# Substitutions in a minibinder against archaeal ribonuclease P protein component 4

The target is ribonuclease P protein component 4 from Archaea.

Target sequence: MKHAKWQQIALERIYRLFELAQQELEKHPQRSKRYVNIALEISKKARARIPDELKTSYCKSCHAYLADGKNADVKKIGRITFVKCRGCGFERKTGRKRGGSEKNGHN

Starting binder sequence: NMKRKVSKRELRRIKRKARRLFKEAGPDDGPEAELAAFKFFFYLNKNYGIEDAEVLKALLAVAEEVAQ

A model of the two together, with the target as the first chain:
């Protein structure tokens, strides 16, 4: 749906905030987390879903920005990404295939 | 297209709202300033119907200078 200019604006801000969260992670981890929290607030207010590629870049439990090898362990096995947050211990797997929108067999 | 020109009177009101939002965010150019910028966009869209990204960015640039 391309009509939602408001959602496009919100998504642009969300991407920027994740970029800033990454940049600040080492020097200011609490600021980094605040950037993530703001991106989530924007997502809620604008009803703009967090892009799938960013869903493995933050901890769903503590909202820390996650960088593999620094404060998270990220492993990809096939299409599934396993993410462990070292800060709070939360573990998740994402990227499980859903097969799209169709479930009905047809000729 | 739903673009609207902003009158000088409306611009003054917008600048006043921006000063309030960025004052509440504080002087730091960090996360709270980013939230204030989004709240400003939301305000512009909701109160003036502004949804053109170039207009919103231009008004944000003015607002950031006026507030800081």
């Amino acid at each position: 749906m391309k009509h939602a200019k408001w959602q496009q604006i919100a998504l642009e801000r969300i991407y920027r905030l994740f970029e800033l969260a990454q940049q600040e992670l080492e020097k200011h981890p609490q600021r980094s987390k605040r950037y993530v929290n703001i991106a989530l607030e924007i997502s809620k207010k604008a009803r703009a879903r967090i892009p799938d590629e960013l869903k493995t870049s933050y901890c769903k439990s503590c909202h820390a920005y996650l960088a593999d090898g620094k404060n998270a362990d990220v492993k990809k096995i096939g299409r599934i990404t396993f993410v462990k947050c070292r800060g709070c211990g939360f573990e998740r797997k994402t990227g499980r295939k859903r097969g799209g929108s169709e479930k009905n067999g047809h000729n | 297209n739903m673009k609207r020109k902003v009158s000088k009177r409306e611009l003054r009101r917008i600048k006043r709202k921006a000063r309030r939002l960025f004052k509440e965010a504080g002087p730091d150019d960090g996360p709270e300033a980013e939230l204030a910028a989004f709240k400003f966009f939301f305000y512009l869209n909701k109160n003036y119907g502004i949804e053109d990204a170039e207009v919103l960015k231009a008004l944000l640039a003015v607002a950031e200078e006026v507030a800081q």

All structures and outcomes here come from computation, and none was measured in an experiment.

## Design 1: N45D

In the starting binder, which is the first baseline, N45 lies in helix 2 against the target's W6. Changing it to aspartate is predicted to impair binding severely, and the baseline stays. The variant cannot be placed reliably on the target. Aspartate is nearly the same shape as asparagine, so the likely cost is a charge partly shielded from water by the tryptophan ring.

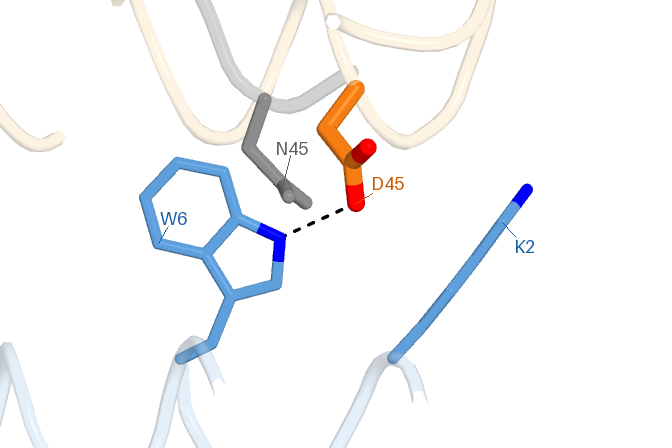
N45D near the target's K2 and W6, with the old side chain in gray, the new one in orange and target residues in blue. Each close-up shows one of several predicted models, with close polar atoms joined by dashes; a bond that most other predictions lack is treated as absent in the text.

## Design 2: F38L

The binder's F38, also in helix 2, touches the target's W6, I42 and K45. With leucine here, computed binding goes down sharply, and the substitution is dropped. No dependable binding geometry emerges. Leucine is hydrophobic too, but it probably lacks the reach and flat face needed to span these side chains.

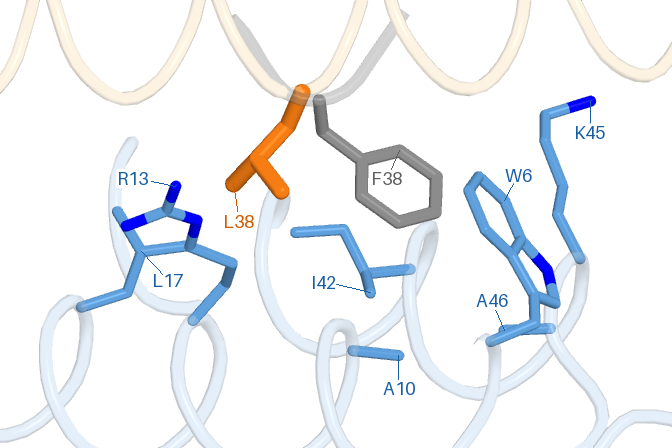
F38L with the target's W6, A10, R13, L17, I42, K45 and A46.

## Design 3: F42M

One helical turn along, the binder's F42 rests against the target's W6. Methionine leaves predicted binding essentially unchanged and is not adopted. M42 keeps the W6 contact and reaches the target's K45, while the binder's F38 loses touch with that lysine. A flexible nonpolar chain seems able to stand in for this ring.

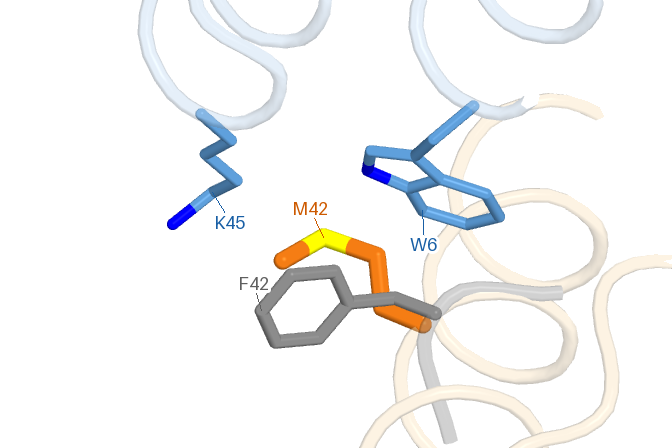
F42M beside the target's W6 and K45.

## Design 4: E51Y

E51, in a binder loop, lies against the target's K5. Computed binding is about the same with tyrosine, so the baseline stands. Y51 only grazes the target's M1, K5 and I9, which suggests that the ring finds no pocket and that the glutamate's charge contributes little.

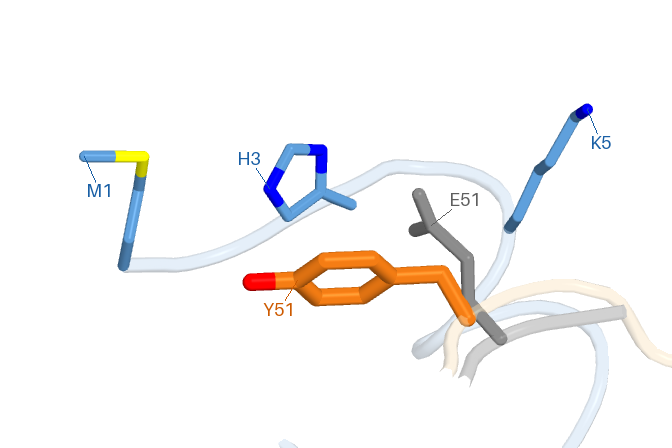
E51Y near the target's M1, H3 and K5.

## Design 5: N45D and E51F

This design replaces both the binder's N45, next to the target's W6, and its E51, next to the target's K5. The result is a large predicted loss, and neither substitution is kept. The modelled complex is too uncertain to assign contacts. N45D alone was similarly damaging and could account for the outcome; E51F evidently does not rescue it.

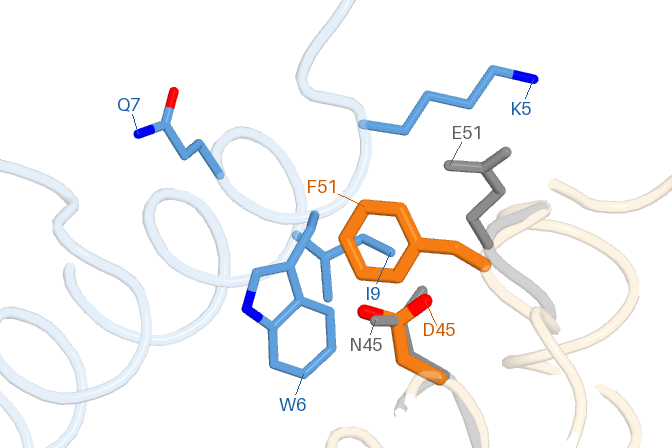
E51F and N45D laid onto the earlier design's pose, with the target's K5, W6, Q7 and I9.

## Design 6: L35Q

L35 in the binder's helix 2 makes a hydrophobic contact with the target's I38. Glutamine is expected to reduce affinity greatly and is discarded. The variant has no well-defined position on the target. An isoleucine side chain offers an amide no hydrogen bonds, so the substitution probably trades a good nonpolar contact for an unsatisfied polar group.

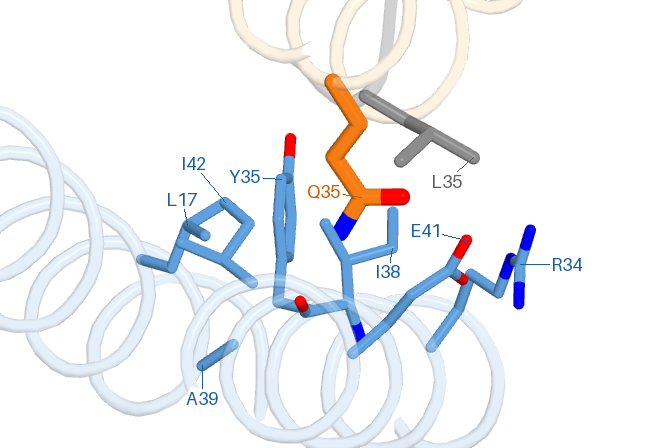
L35Q laid onto the earlier design's pose, among the target's L17, R34, Y35, I38, A39, E41 and I42.

## Design 7: E32N and E34D

Both glutamates belong to the binder's helix 2. E32 forms a salt bridge with the target's R34, while E34 pairs with the target's R13 and R16 and leans on its L17 and L20. Together the substitutions are predicted to weaken binding severely, and the baseline holds. No trustworthy complex is obtained. Asparagine removes one charge and aspartate shortens the reach of the other, and both suit a helix less well than glutamate. Either substitution could be responsible.

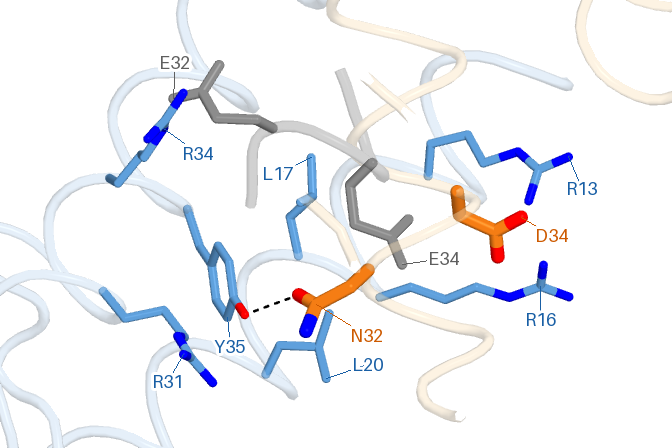
E34D and E32N with the target's R13, R16, L17, L20, R31, R34 and Y35.

## Design 8: E32K and F42Y

Here the binder's E32, partner of the target's R34, becomes lysine, and its F42, against the target's W6, gains a hydroxyl. Computed binding falls steeply, and both are dropped. The binder's placement is again uncertain. Repulsion between lysine and arginine is a plausible cause, although a cost from the tyrosine cannot be excluded.

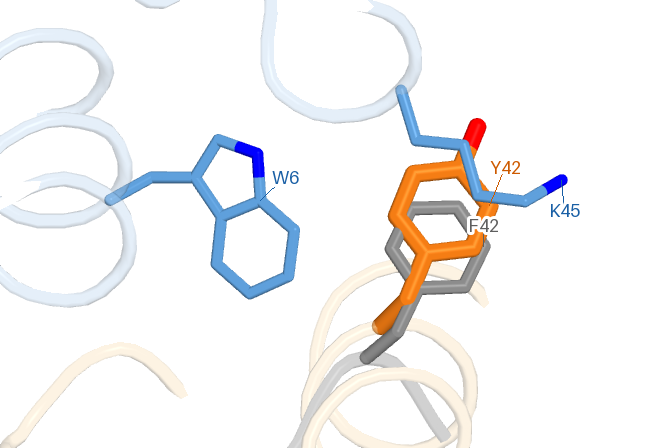
F42Y beside the target's W6 and K45.

## Design 9: K17E

K17 sits in the binder's helix 1 and has no persistent contact with the target. Reversing its charge is predicted to improve binding, and this design becomes the baseline. E17 makes no lasting contact either, so direct interactions do not explain the gain. An acid might ease repulsion within this lysine- and arginine-rich helix, or between it and the basic target.

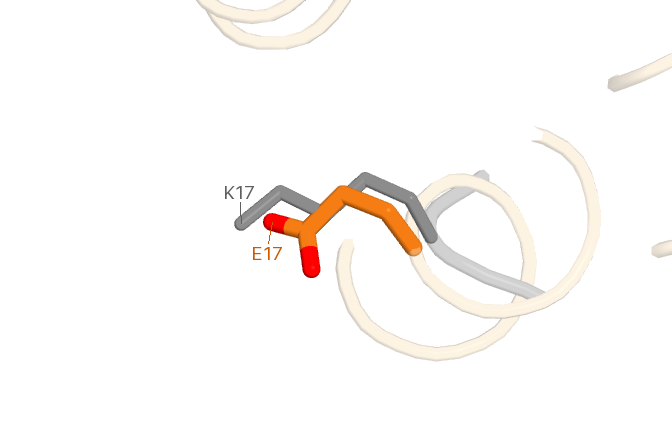
K17E, with no target residue close enough to be drawn.

## Design 10: F38Y

On the K17E baseline, the binder's F38 still touches the target's W6, I42 and K45. Tyrosine is predicted to impair binding and is not retained. Y38 keeps the same partners, and the binder's L56 now meets the target's W6, so lost contacts are not the explanation. The hydroxyl may be awkward to bury here. Together with the leucine result, this suggests a site that prefers a plain, nonpolar ring.

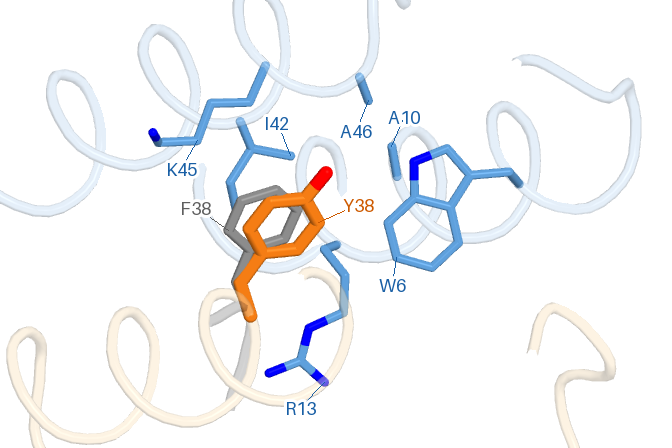
F38Y with the target's W6, A10, R13, I42, K45 and A46.

## Design 11: A37V and F41W

In the binder's helix 2, A37 only brushes the target's R13, and F41 lies against the target's W6 and I9. Enlarging both gives a predicted gain, and the pair joins K17E in the baseline.

The binder shifts on the target. V37 has no stable partner there, and W41 touches W6 but not I9. The binder's D29 gains a hydrogen bond to the target's Y35, its P31 moves from the target's R34 to L17, and its E34 leaves the target's L17 to lie along R13. The salt bridge from the binder's D28 to the target's R31 disappears. The larger ring may seat the helix more favorably, but the gain cannot be assigned to either substitution alone.

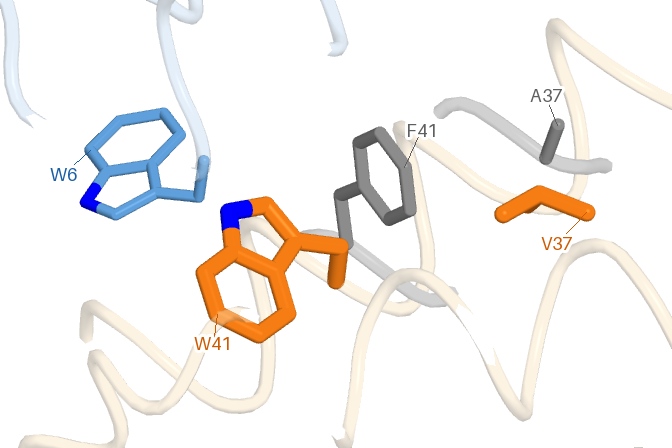
F41W and A37V near the target's W6, with the old binder laid onto the new pose.

## Design 12: E64R

E64, in the binder's helix 3, makes no sustained contact with the target. Arginine is expected to enhance affinity and is carried forward with K17E, A37V and F41W. R64 also lacks a regular target partner, so the contacts leave this gain unexplained. The charge changes in the opposite direction from K17E, which argues against a simple rule that a more acidic binder is better.

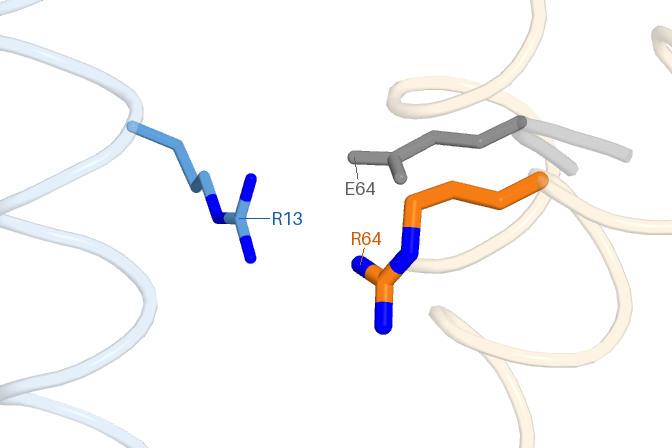
E64R with the target's R13.

## Design 13: M2L and W41F

The binder's M2, in the N-terminal loop, has no lasting target contact, while its W41 rests on the target's W6. With leucine at the first site and phenylalanine restored at the second, computed binding goes down, and the baseline is unchanged. L2 stays clear of the target and F41 still touches W6, but the binder's F38 loses a contact with the target's A46. This fits a role for tryptophan in seating helix 2, though M2L may also contribute.

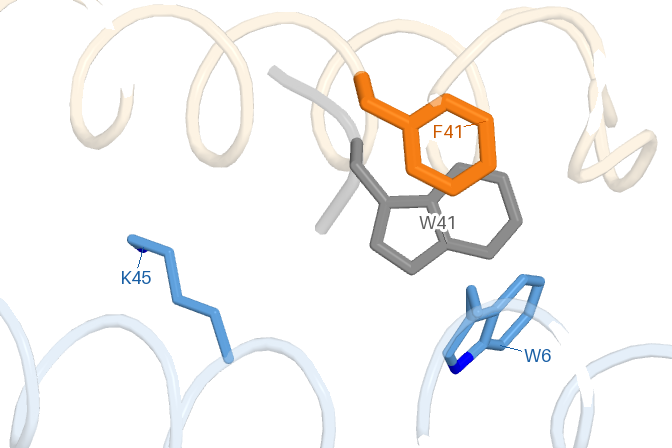
W41F near the target's W6 and K45.

## Design 14: E32A and L35M

In the baseline, the binder's E32 pairs with the target's R34, and its L35 touches the target's I38 and E41. This pair of substitutions is predicted to weaken binding greatly and is set aside.

A32 scarcely reaches the target's R34, which pairs with the binder's D29 instead, while M35 keeps leucine's partners. The binder's P31 and F42 pick up the target's L20 and A46, respectively, but its F38 loses A46 and its E51 loses the target's W6. Removing the E32 salt bridge is a likely cost, and the more flexible methionine may add to it.

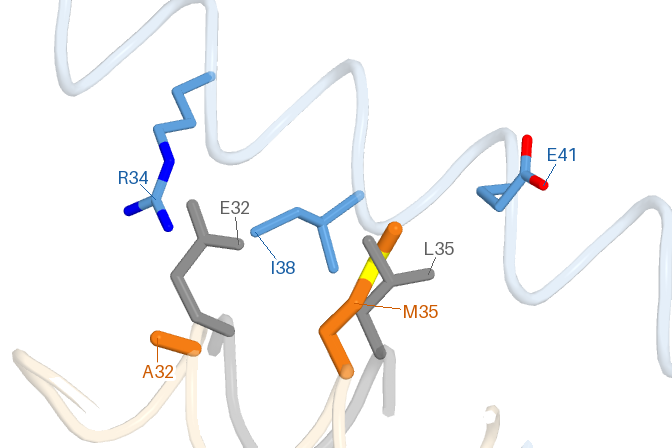
L35M and E32A with the target's R34, I38 and E41.

## Design 15: P31Y

P31, near the start of the binder's helix 2, nestles against the target's L17 and Y35. Tyrosine brings a predicted loss, so proline stays. Y31 keeps both partners and extends to the target's R16 and L20, and the binder's K39 now touches the target's K45. A broader footprint is therefore not necessarily a better one. Proline's compact, rigid ring may help to define the start of the helix.

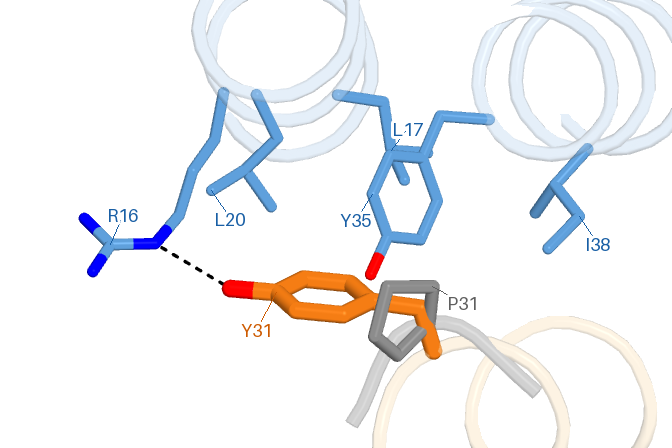
P31Y among the target's R16, L17, L20, Y35 and I38.

## Design 16: E32L

This time the binder's E32, salt-bridged to the target's R34, is changed on its own. Leucine is expected to reduce affinity and is not kept. L32 settles against the target's I38, and the binder's D29 again takes over the pairing with R34. Apparently neither makes up for the original salt bridge. This single substitution is the clearest evidence for glutamate here, and it agrees with the paired designs carrying asparagine, lysine or alanine.

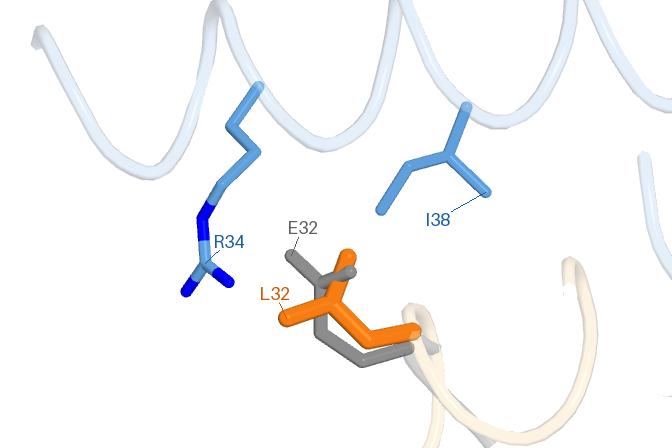
E32L beside the target's R34 and I38.

## Design 17: L56F

L56, in the binder's helix 3, fits against the target's W6 and I9. With phenylalanine, computed binding drops sharply, and the baseline is retained. F56 touches I9 but no longer W6. The binder's F38, E51 and A53 also lose contacts with the target's A46, W6 and K5, respectively. The ring is probably too bulky and pushes neighboring parts of the interface apart.

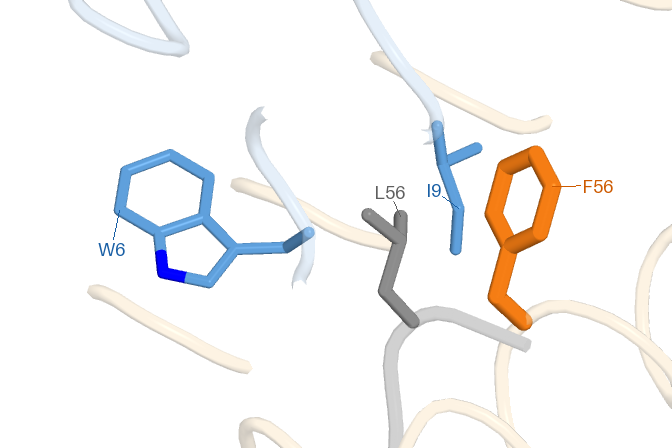
L56F next to the target's W6 and I9.

## Design 18: P31D and L35F

The binder's P31 touches the target's L17 and Y35, and its L35 touches the target's I38 and E41. Replacing both is predicted to impair binding severely, and neither substitution is adopted. No reliable arrangement of the complex is found. Aspartate brings a charge to a largely nonpolar patch and removes proline's rigidity, while phenylalanine may crowd the space that leucine filled. Their separate effects are unknown.

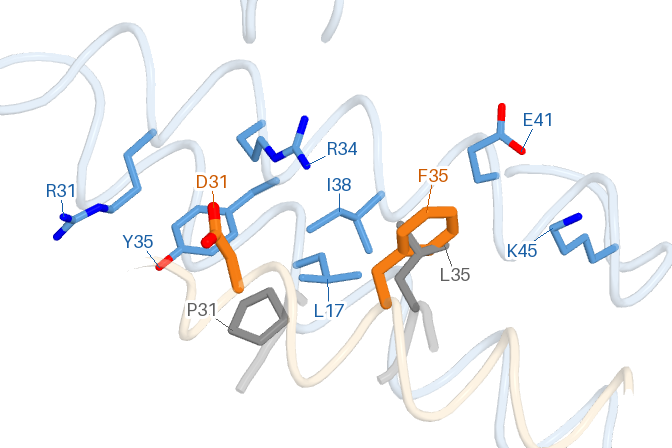
P31D and L35F with the target's L17, R31, R34, Y35, I38, E41 and K45.

## The final design and what the target wants

Design 12 is the best overall. It carries K17E, A37V, F41W and E64R, has a confidently modelled interface, and is predicted to bind far more strongly than the starting binder.

Final binder sequence: NMKRKVSKRELRRIKREARRLFKEAGPDDGPEAELAVFKFWFYLNKNYGIEDAEVLKALLAVAREVAQ

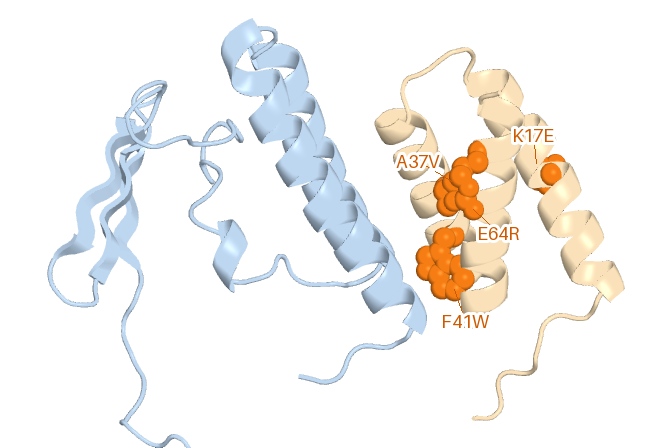
The whole final complex, with the target in pale blue, the binder in pale orange and the side chains that differ from the start as orange spheres.

The predictions favor a closely fitted nonpolar surface along the binder's helices 2 and 3. Phenylalanine is preferred at binder position 38, where it finally meets the target's A10, R13, I42 and A46. Leucine is favored at 35, against the target's I38 and E41, and at 56, against its W6 and I9. Tryptophan at 41, also against the target's W6, is favored alongside V37, although its contribution was never isolated. Proline suits position 31, beside the target's L17 and Y35.

Polar contacts complete the modelled interface. Glutamate is favored at binder position 32 to pair with the target's R34. The binder's E34 pairs with the target's R13 and is worth keeping, though it was changed only together with E32. The binder's N45 and D29 form hydrogen bonds to the target's R47 and Y35, respectively. Away from direct contact, the predictions favor E17 and R64 in the binder for reasons that remain unclear.

On the starting binder, methionine at 42 and tyrosine at 51 are tolerated without benefit. The predictions argue against aspartate at 45, glutamine at 35, a smaller or hydroxyl-bearing side chain at 38, bulky aromatics at 31 or 56, and giving up the acid at 32.